User: The target is YybR, an HTH-type transcriptional regulator, possibly just one domain of it. Its site spans helices, strands and a proline-containing loop.

Target sequence: MTKKNETISSVTYNPAVCPVAGTLKIIGGKWKPMILYLVGEGINRFGQLSKSMPEISKHVLTQQLRDLETDGVISREVFAEIPPRVEYTLTEKGRSLLSVTQAMMQWGLANL

Starting minibinder: MKYTVEELREMGRKSGNPKVKKIADPSLEDLKYMYDGISPDIALTEENREVLEYLESVMEALQ

Predicted complex (target, then binder):
């Protein structure tokens, strides 16, 4: 008996408050589900991610990572070394999305 | 492109930049590890630019 359930059960659907639409806003697109998977597997440095996804440009990868950070799904840490070292990790919110993206992957492998 | 990796390491050892000198002796695996940690939006200081240019030269020579 939560506010979400009551809102969803009303006779009027409002996609602005739909949890599925909100989730897709975070993980939708060509690259974000794969980035989450790779970071969760410990592939967490920009160069490693770039090599793992050779079709993505560095500019696009930079923007994808910024979007995921802004959404609170990954965190970015800069170590003040020379040269500087940047690492990404999943937040608790990001880790909770892995089962969602895995289910999407399994469905895609079976049906596409 | 006209230098071998070993020539670049020797040039790094003789560099007037102490930060380039520090990275001239690590193994090639260590240099690849350092390079993977550099984000395009971080390497903007003049000091980091020289180190990045050195690393980029080494990575290019490995091809």
């Amino acid at each position: 008996m939560t506010k979400k359930n009551e809102t969803i059960s009303s006779v009027t659907y409002n996609p602005a408050v739909c949890p599925v639409a909100g989730t897709l806003k975070i993980i939708g697109g060509k690259w974000k589900p794969m980035i989450l998977y790779l970071v969760g597997e410990g592939i967490n440095r920009f160069g490693q991610l770039s090599k793992s996804m050779p079709e993505i440009s560095k500019h696009v990868l930079t923007q994808q990572l910024r979007d995921l950070e802004t959404d609170g799904v990954i965190s970015r840490e800069v170590f003040a070394e020379i040269p500087p070292r940047v690492e990404y990790t999943l937040t608790e919110k990001g880790r909770s999305l892995l089962s969602v993206t895995q289910a999407m992957m399994q469905w895609g492998l079976a049906n596409l | 492109m006209k230098y071998t990796v070993e020539e670049l390491r020797e040039m790094g050892r003789k560099s007037g930049n102490p930060k380039v000198k520090k990275i001239a002796d690590p193994s090639l695996e260590d240099l690849k590890y350092m390079y993977d940690g550099i984000s395009p939006d971080i390497a903007l200081t003049e000091e980091n630019r020289e180190v990045l240019e050195y690393l980029e030269s080494v990575m290019e020579a490995l091809q």

How do they meet?

Advisor: Every structure and binding outcome here comes from computation rather than experiment. In the binder's third helix, Tyr33, Asp36 and Gly37 hydrogen-bond to target Arg45, Phe46, Gly47 and Val86. In the following loop, Pro40 rests on target Phe46, and Asp41 pairs with target Arg66 and Arg76. Several hydrophobic binder residues gather around target Pro83.

User: In the first round, does the binder edit Pro40Phe weaken binding?

Advisor: Yes, it is predicted to. Pro40 lies against target Phe46, whereas the phenylalanine variant has no reliable placement. Proline's compact ring may shape the binder's loop for this surface.

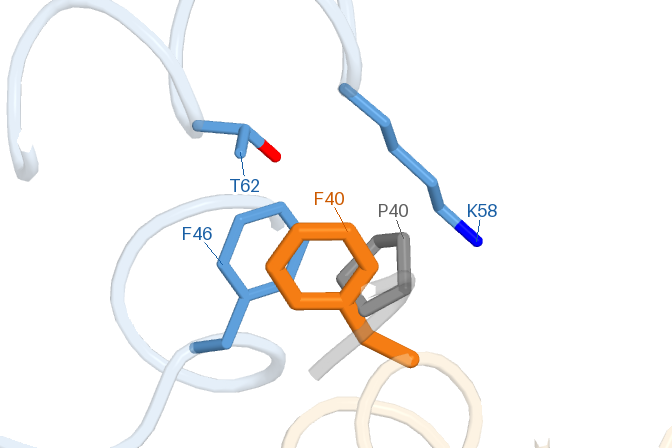
Pro40Phe is overlaid on the earlier pose near target Phe46, Lys58 and Thr62, with the old side chain gray, the new one orange and target residues blue. The close-ups each come from a single predicted structure, whose polar contacts are dashed; the text goes by what most predictions agree on, which may be fewer bonds.

User: How does Gly37Ile change affinity?

Advisor: It lowers predicted affinity. Gly37 makes a backbone hydrogen bond with target Val86, and with isoleucine the docking becomes uncertain. A branched side chain may keep the backbones apart.

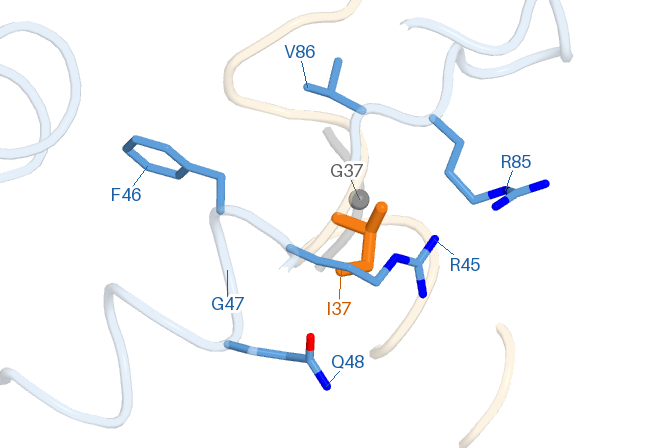
Gly37Ile is overlaid on the earlier pose near target Arg45, Arg85 and Val86.

User: Rank Pro26Met against the incumbent, the best design so far. Which binds more strongly?

Advisor: The variant is predicted to, and becomes the incumbent. Neither residue at this loop position keeps a steady hold on the target. Binder Asn48 shifts from target Pro84 to Pro83, but the contacts do not explain the gain.

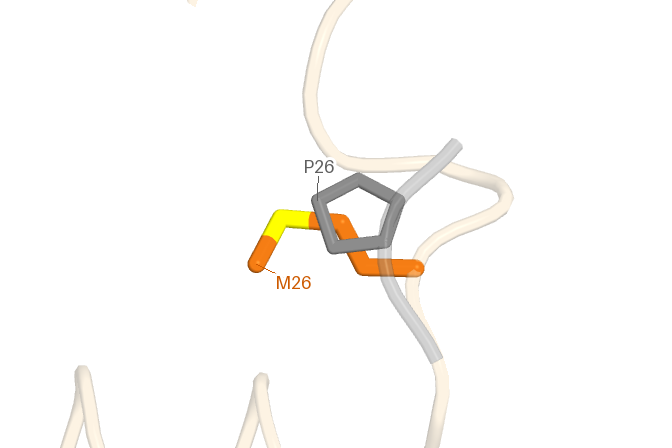
Pro26Met is shown with no target residue close enough to draw.

User: Does Asn48Glu bring about stronger binding than the incumbent's?

Advisor: Yes, modelled binding strengthens, and the edit is kept. Both residues, in the fourth helix, lean on target Pro83. Elsewhere, binder Asp41 gains packing against target Arg66, while binder Ile42 leaves target Pro84. The negative charge may suit this arginine-rich site, though Glu48 forms no salt bridge.

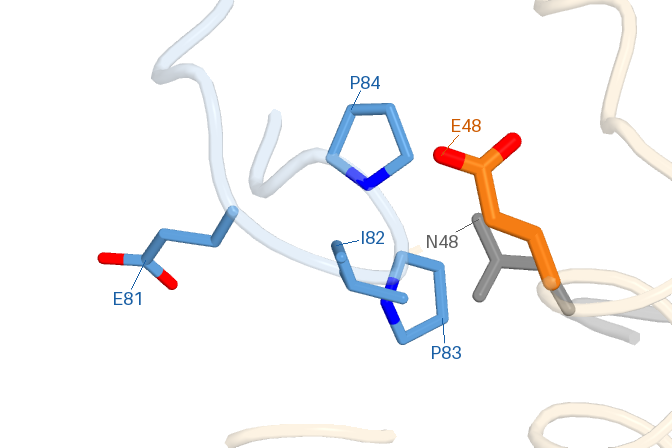
Asn48Glu is shown beside target Glu81, Ile82, Pro83 and Pro84.

User: Could Asp41Glu boost binding?

Advisor: Yes, a boost is predicted, and the edit carries forward. In the incumbent, loop residue Asp41 touches target Thr62 and forms a salt bridge with target Arg66. Glutamate instead pairs with target Arg76 and hydrogen-bonds to target Tyr88, which also gains a bond from binder Ser39. The longer reach seems to outweigh approaching the like charge of target Glu69.

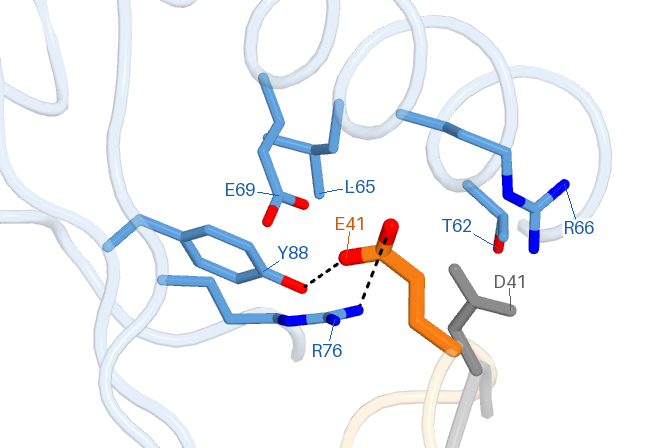
Asp41Glu is shown among target Arg66, Glu69, Arg76 and Tyr88.

User: Does Glu48Phe weaken binding?

Advisor: Yes, predicted binding falls sharply. Phenylalanine keeps glutamate's contact with target Pro83 and adds target Pro84. However, binder Ser39 switches its hydrogen bond from target Tyr88 to Arg76, and binder Glu41 loses packing against that arginine. Lost charge or a disturbed polar network may cost more than the ring adds.

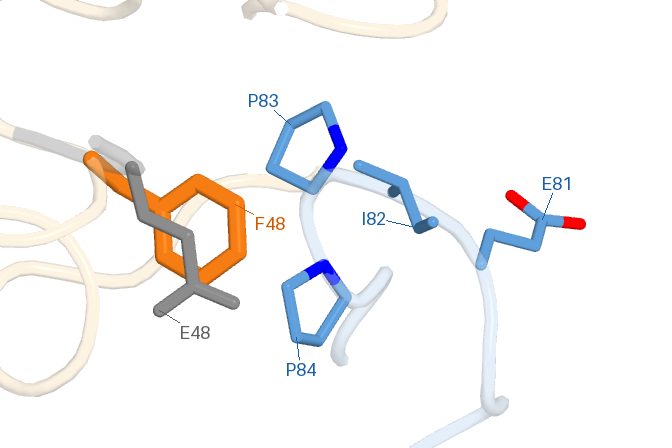
Glu48Phe is shown beside target Pro83 and Pro84.

User: How does Leu44Met change affinity?

Advisor: It greatly lowers computed affinity. This loop leucine only grazes target Pro83 and Pro84, and methionine grazes just the former. Binder Ile42 gains contact with target Val86, while binder Glu41 loses packing against target Arg76. These small shifts hardly explain so large a drop.

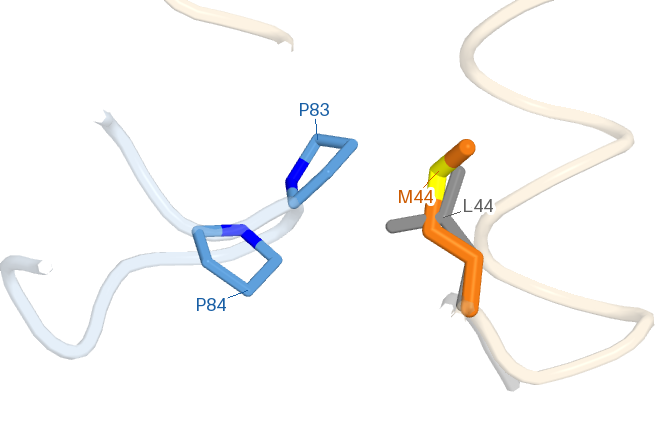
Leu44Met is shown near target Pro83 and Pro84.

User: Rank Gly37Ile, now made on the current incumbent, against that design. Which binds more strongly?

Advisor: The incumbent, by a wide predicted margin. Glycine still bonds to the backbone of target Val86, and isoleucine again leaves no dependable pose. The edits kept so far apparently make no room for it.

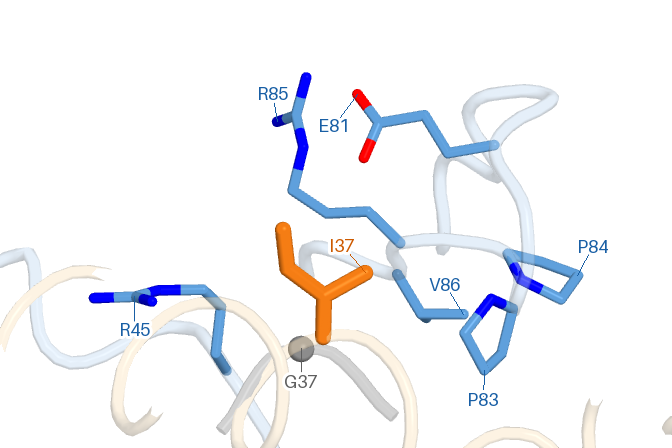
Gly37Ile is overlaid on the earlier pose near target Arg45, Pro84, Arg85 and Val86.

User: Does Glu48Trp bring about stronger binding?

Advisor: No, modelled binding weakens severely. Glutamate sits against target Pro83, but the tryptophan variant cannot be placed with confidence. Together with the phenylalanine round, this suggests that large aromatics are poor substitutes for a flexible, charged side chain here.

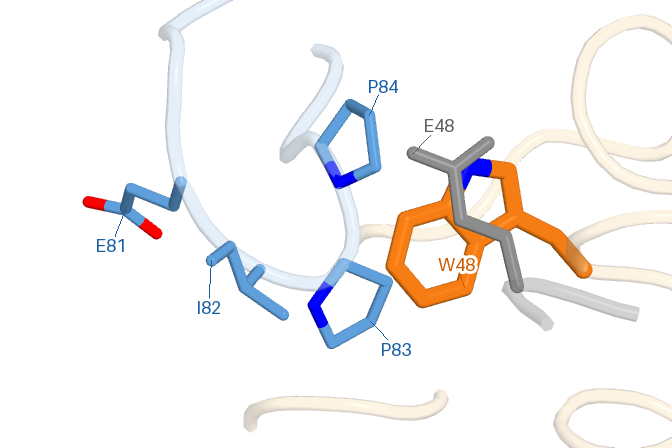
Glu48Trp is shown beside target Glu81, Ile82, Pro83 and Pro84.

User: Could Gly37Tyr boost binding?

Advisor: No, it is expected to reduce binding greatly. The pose in which glycine bonds to target Val86 gives way to an uncertain one. Tyrosine's ring is probably too bulky for such a close approach.

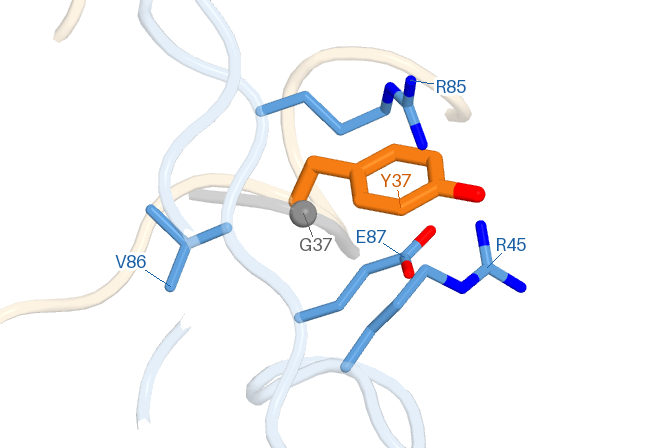
Gly37Tyr is shown near target Arg45, Arg85, Val86 and Glu87.

User: Does Glu41Ile weaken binding?

Advisor: Yes, the predicted loss is large. Isoleucine touches target Thr62, Arg66 and Arg76, but cannot reproduce glutamate's salt bridge to target Arg76 or hydrogen bond to target Tyr88. Packing alone seems insufficient on this charged patch.

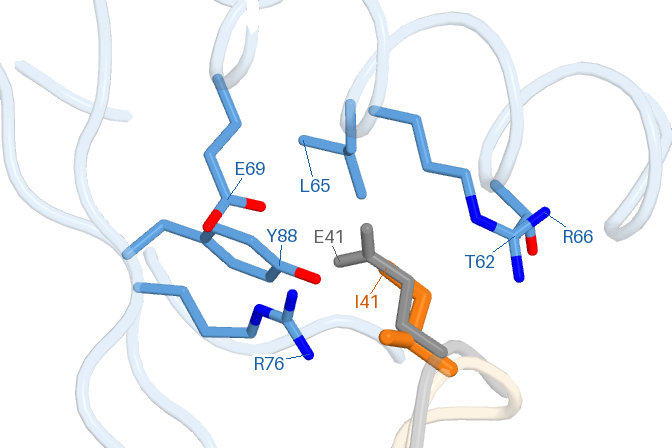
Glu41Ile is shown among target Thr62, Arg66, Arg76 and Tyr88.

User: How does Gly37Asp change affinity?

Advisor: It lowers predicted affinity steeply. Glycine's backbone bond to target Val86 is replaced by no convincing arrangement, even with target Arg45 and Arg85 nearby to attract an acid. Aspartate may be too large, or too costly to strip of water.

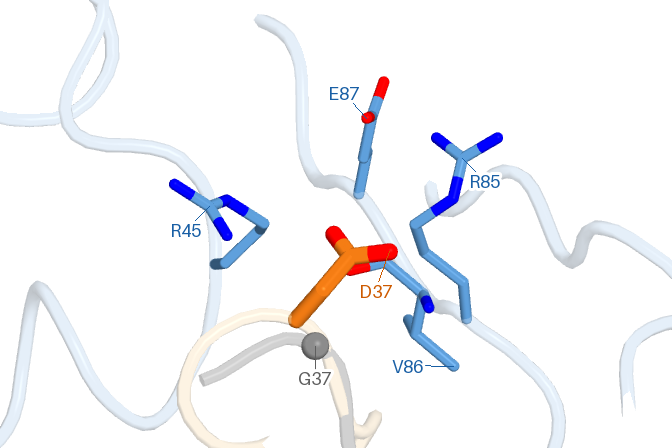
Gly37Asp is overlaid on the earlier pose near target Arg45, Arg85 and Val86.

User: Rank Gly37Ser against the incumbent. Which binds more strongly?

Advisor: The variant appears stronger in the predictions and becomes the incumbent. Serine preserves the backbone bond to target Val86 and adds packing against target Arg85. It seems small enough to fill a space that isoleucine, tyrosine and aspartate would crowd.

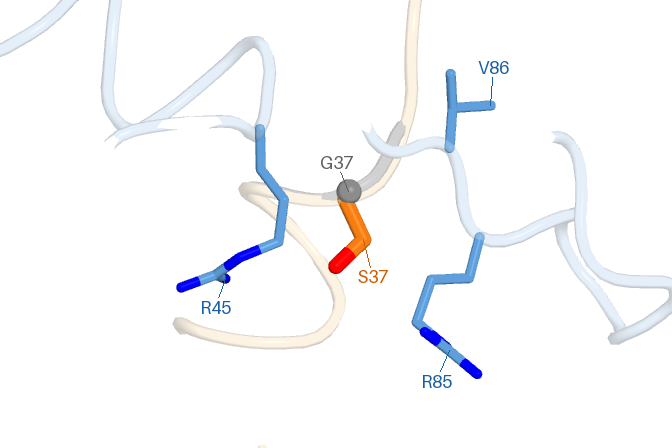
Gly37Ser is shown beside target Arg45, Arg85 and Val86.

User: Does Asp36Gln bring about stronger binding?

Advisor: No, computed binding is far weaker. In the third helix, Asp36 bonds to the backbone of target Phe46 and Gly47, touches target Gln48 and forms a salt bridge with target Lys51. With neutral glutamine, no trustworthy pose emerges. Aspartate's charge and short reach may both help seat this anchor.

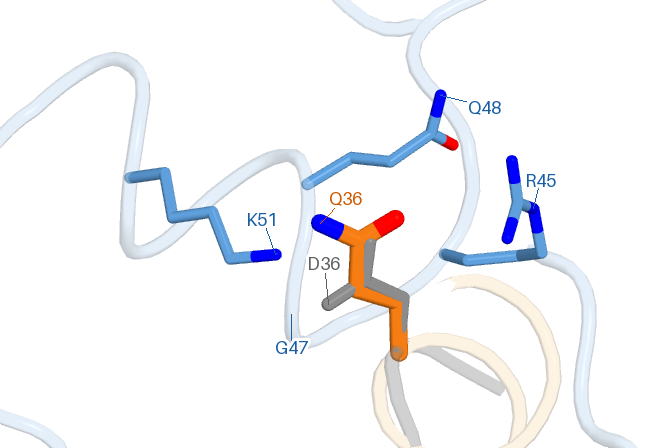
Asp36Gln is overlaid on the earlier pose near target Gly47, Gln48 and Lys51.

User: Could Pro40Val boost binding?

Advisor: No, a large reduction is predicted. Proline rests on target Phe46, while the valine variant has no assured placement. Since valine is hydrophobic and similar in size, proline's constraint on the backbone probably matters, which also fits the Pro40Phe round.

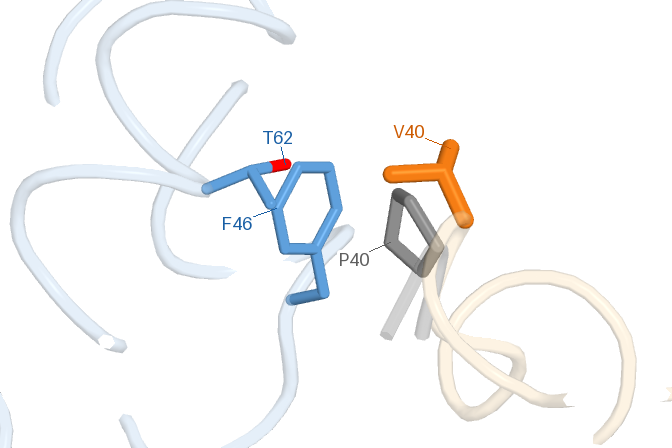
Pro40Val is overlaid on the earlier pose near target Phe46 and Thr62.

User: Does Ile42Val weaken binding?

Advisor: No, predicted binding looks about the same, so the incumbent keeps isoleucine. This loop residue contacts target Val78 and Pro84, whereas valine contacts target Pro84 and Val86. One hydrophobic contact appears to compensate for another.

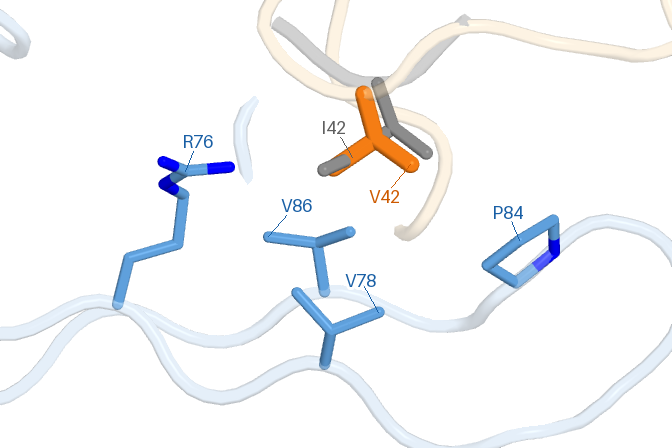
Ile42Val is shown near target Val78, Pro84 and Val86.

User: How does Tyr33Ile change affinity?

Advisor: It lowers modelled affinity. Tyr33, in the third helix, lies against target Arg45 and Arg85 and has a backbone hydrogen bond with the former. Isoleucine merely brushes target Arg45, and binder Tyr35 loses its hydrogen bond to target Lys58. A broad aromatic ring probably suits the flat arginine groups better.

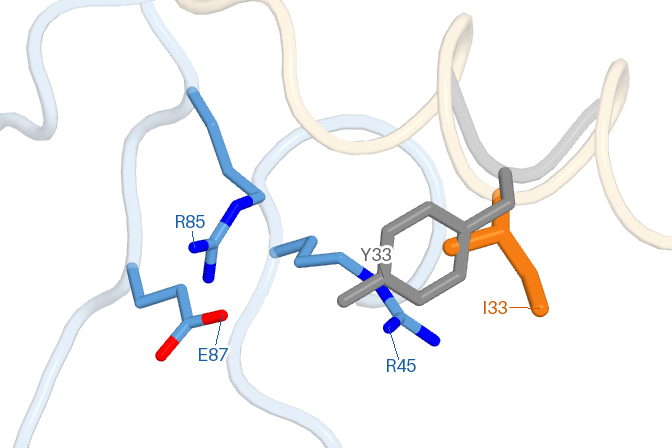
Tyr33Ile is shown near target Arg45, Arg85 and Glu87.

User: Where does that leave the design?

Advisor: The best overall carries Pro26Met, Gly37Ser, Asp41Glu and Asn48Glu. It is predicted to bind far better than the starting design, with a confidently modelled interface.

Final sequence: MKYTVEELREMGRKSGNPKVKKIADMSLEDLKYMYDSISPEIALTEEEREVLEYLESVMEALQ

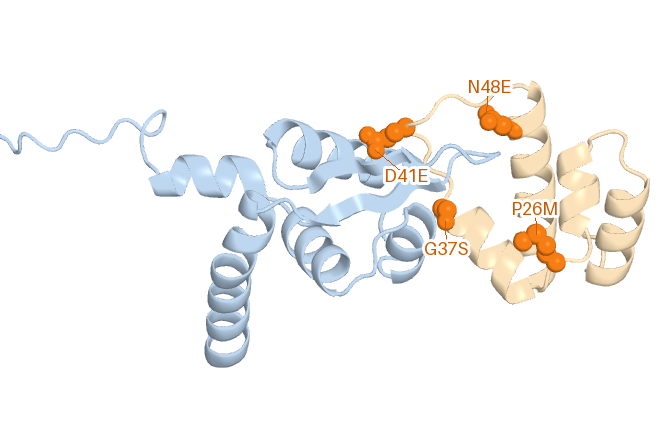
The whole final complex is shown with the target pale blue, the binder pale orange and side chains that differ from the start as orange spheres.

User: What does this target want from a binder?

Advisor: The predictions favor close backbone pairing with target Phe46, Gly47 and Val86. On the binder, that goes with aspartate at 36 facing target Lys51 and a small residue at 37, preferably serine. They also favor tyrosine at 33 against target Arg45 and Arg85, proline at 40 against target Phe46, and glutamate at 41 reaching target Arg76 and Tyr88.

Around target Pro83 and Pro84, the preferred binder residues are glutamate at 48, leucine at 44 and either isoleucine or valine at 42. Methionine at 26 helps predicted binding for unclear reasons.

The predictions argue against side chains larger than serine at 37, bulky aromatics at 48, isoleucine at 33, methionine at 44, replacing the proline at 40, and removing the negative charge at 36 or 41.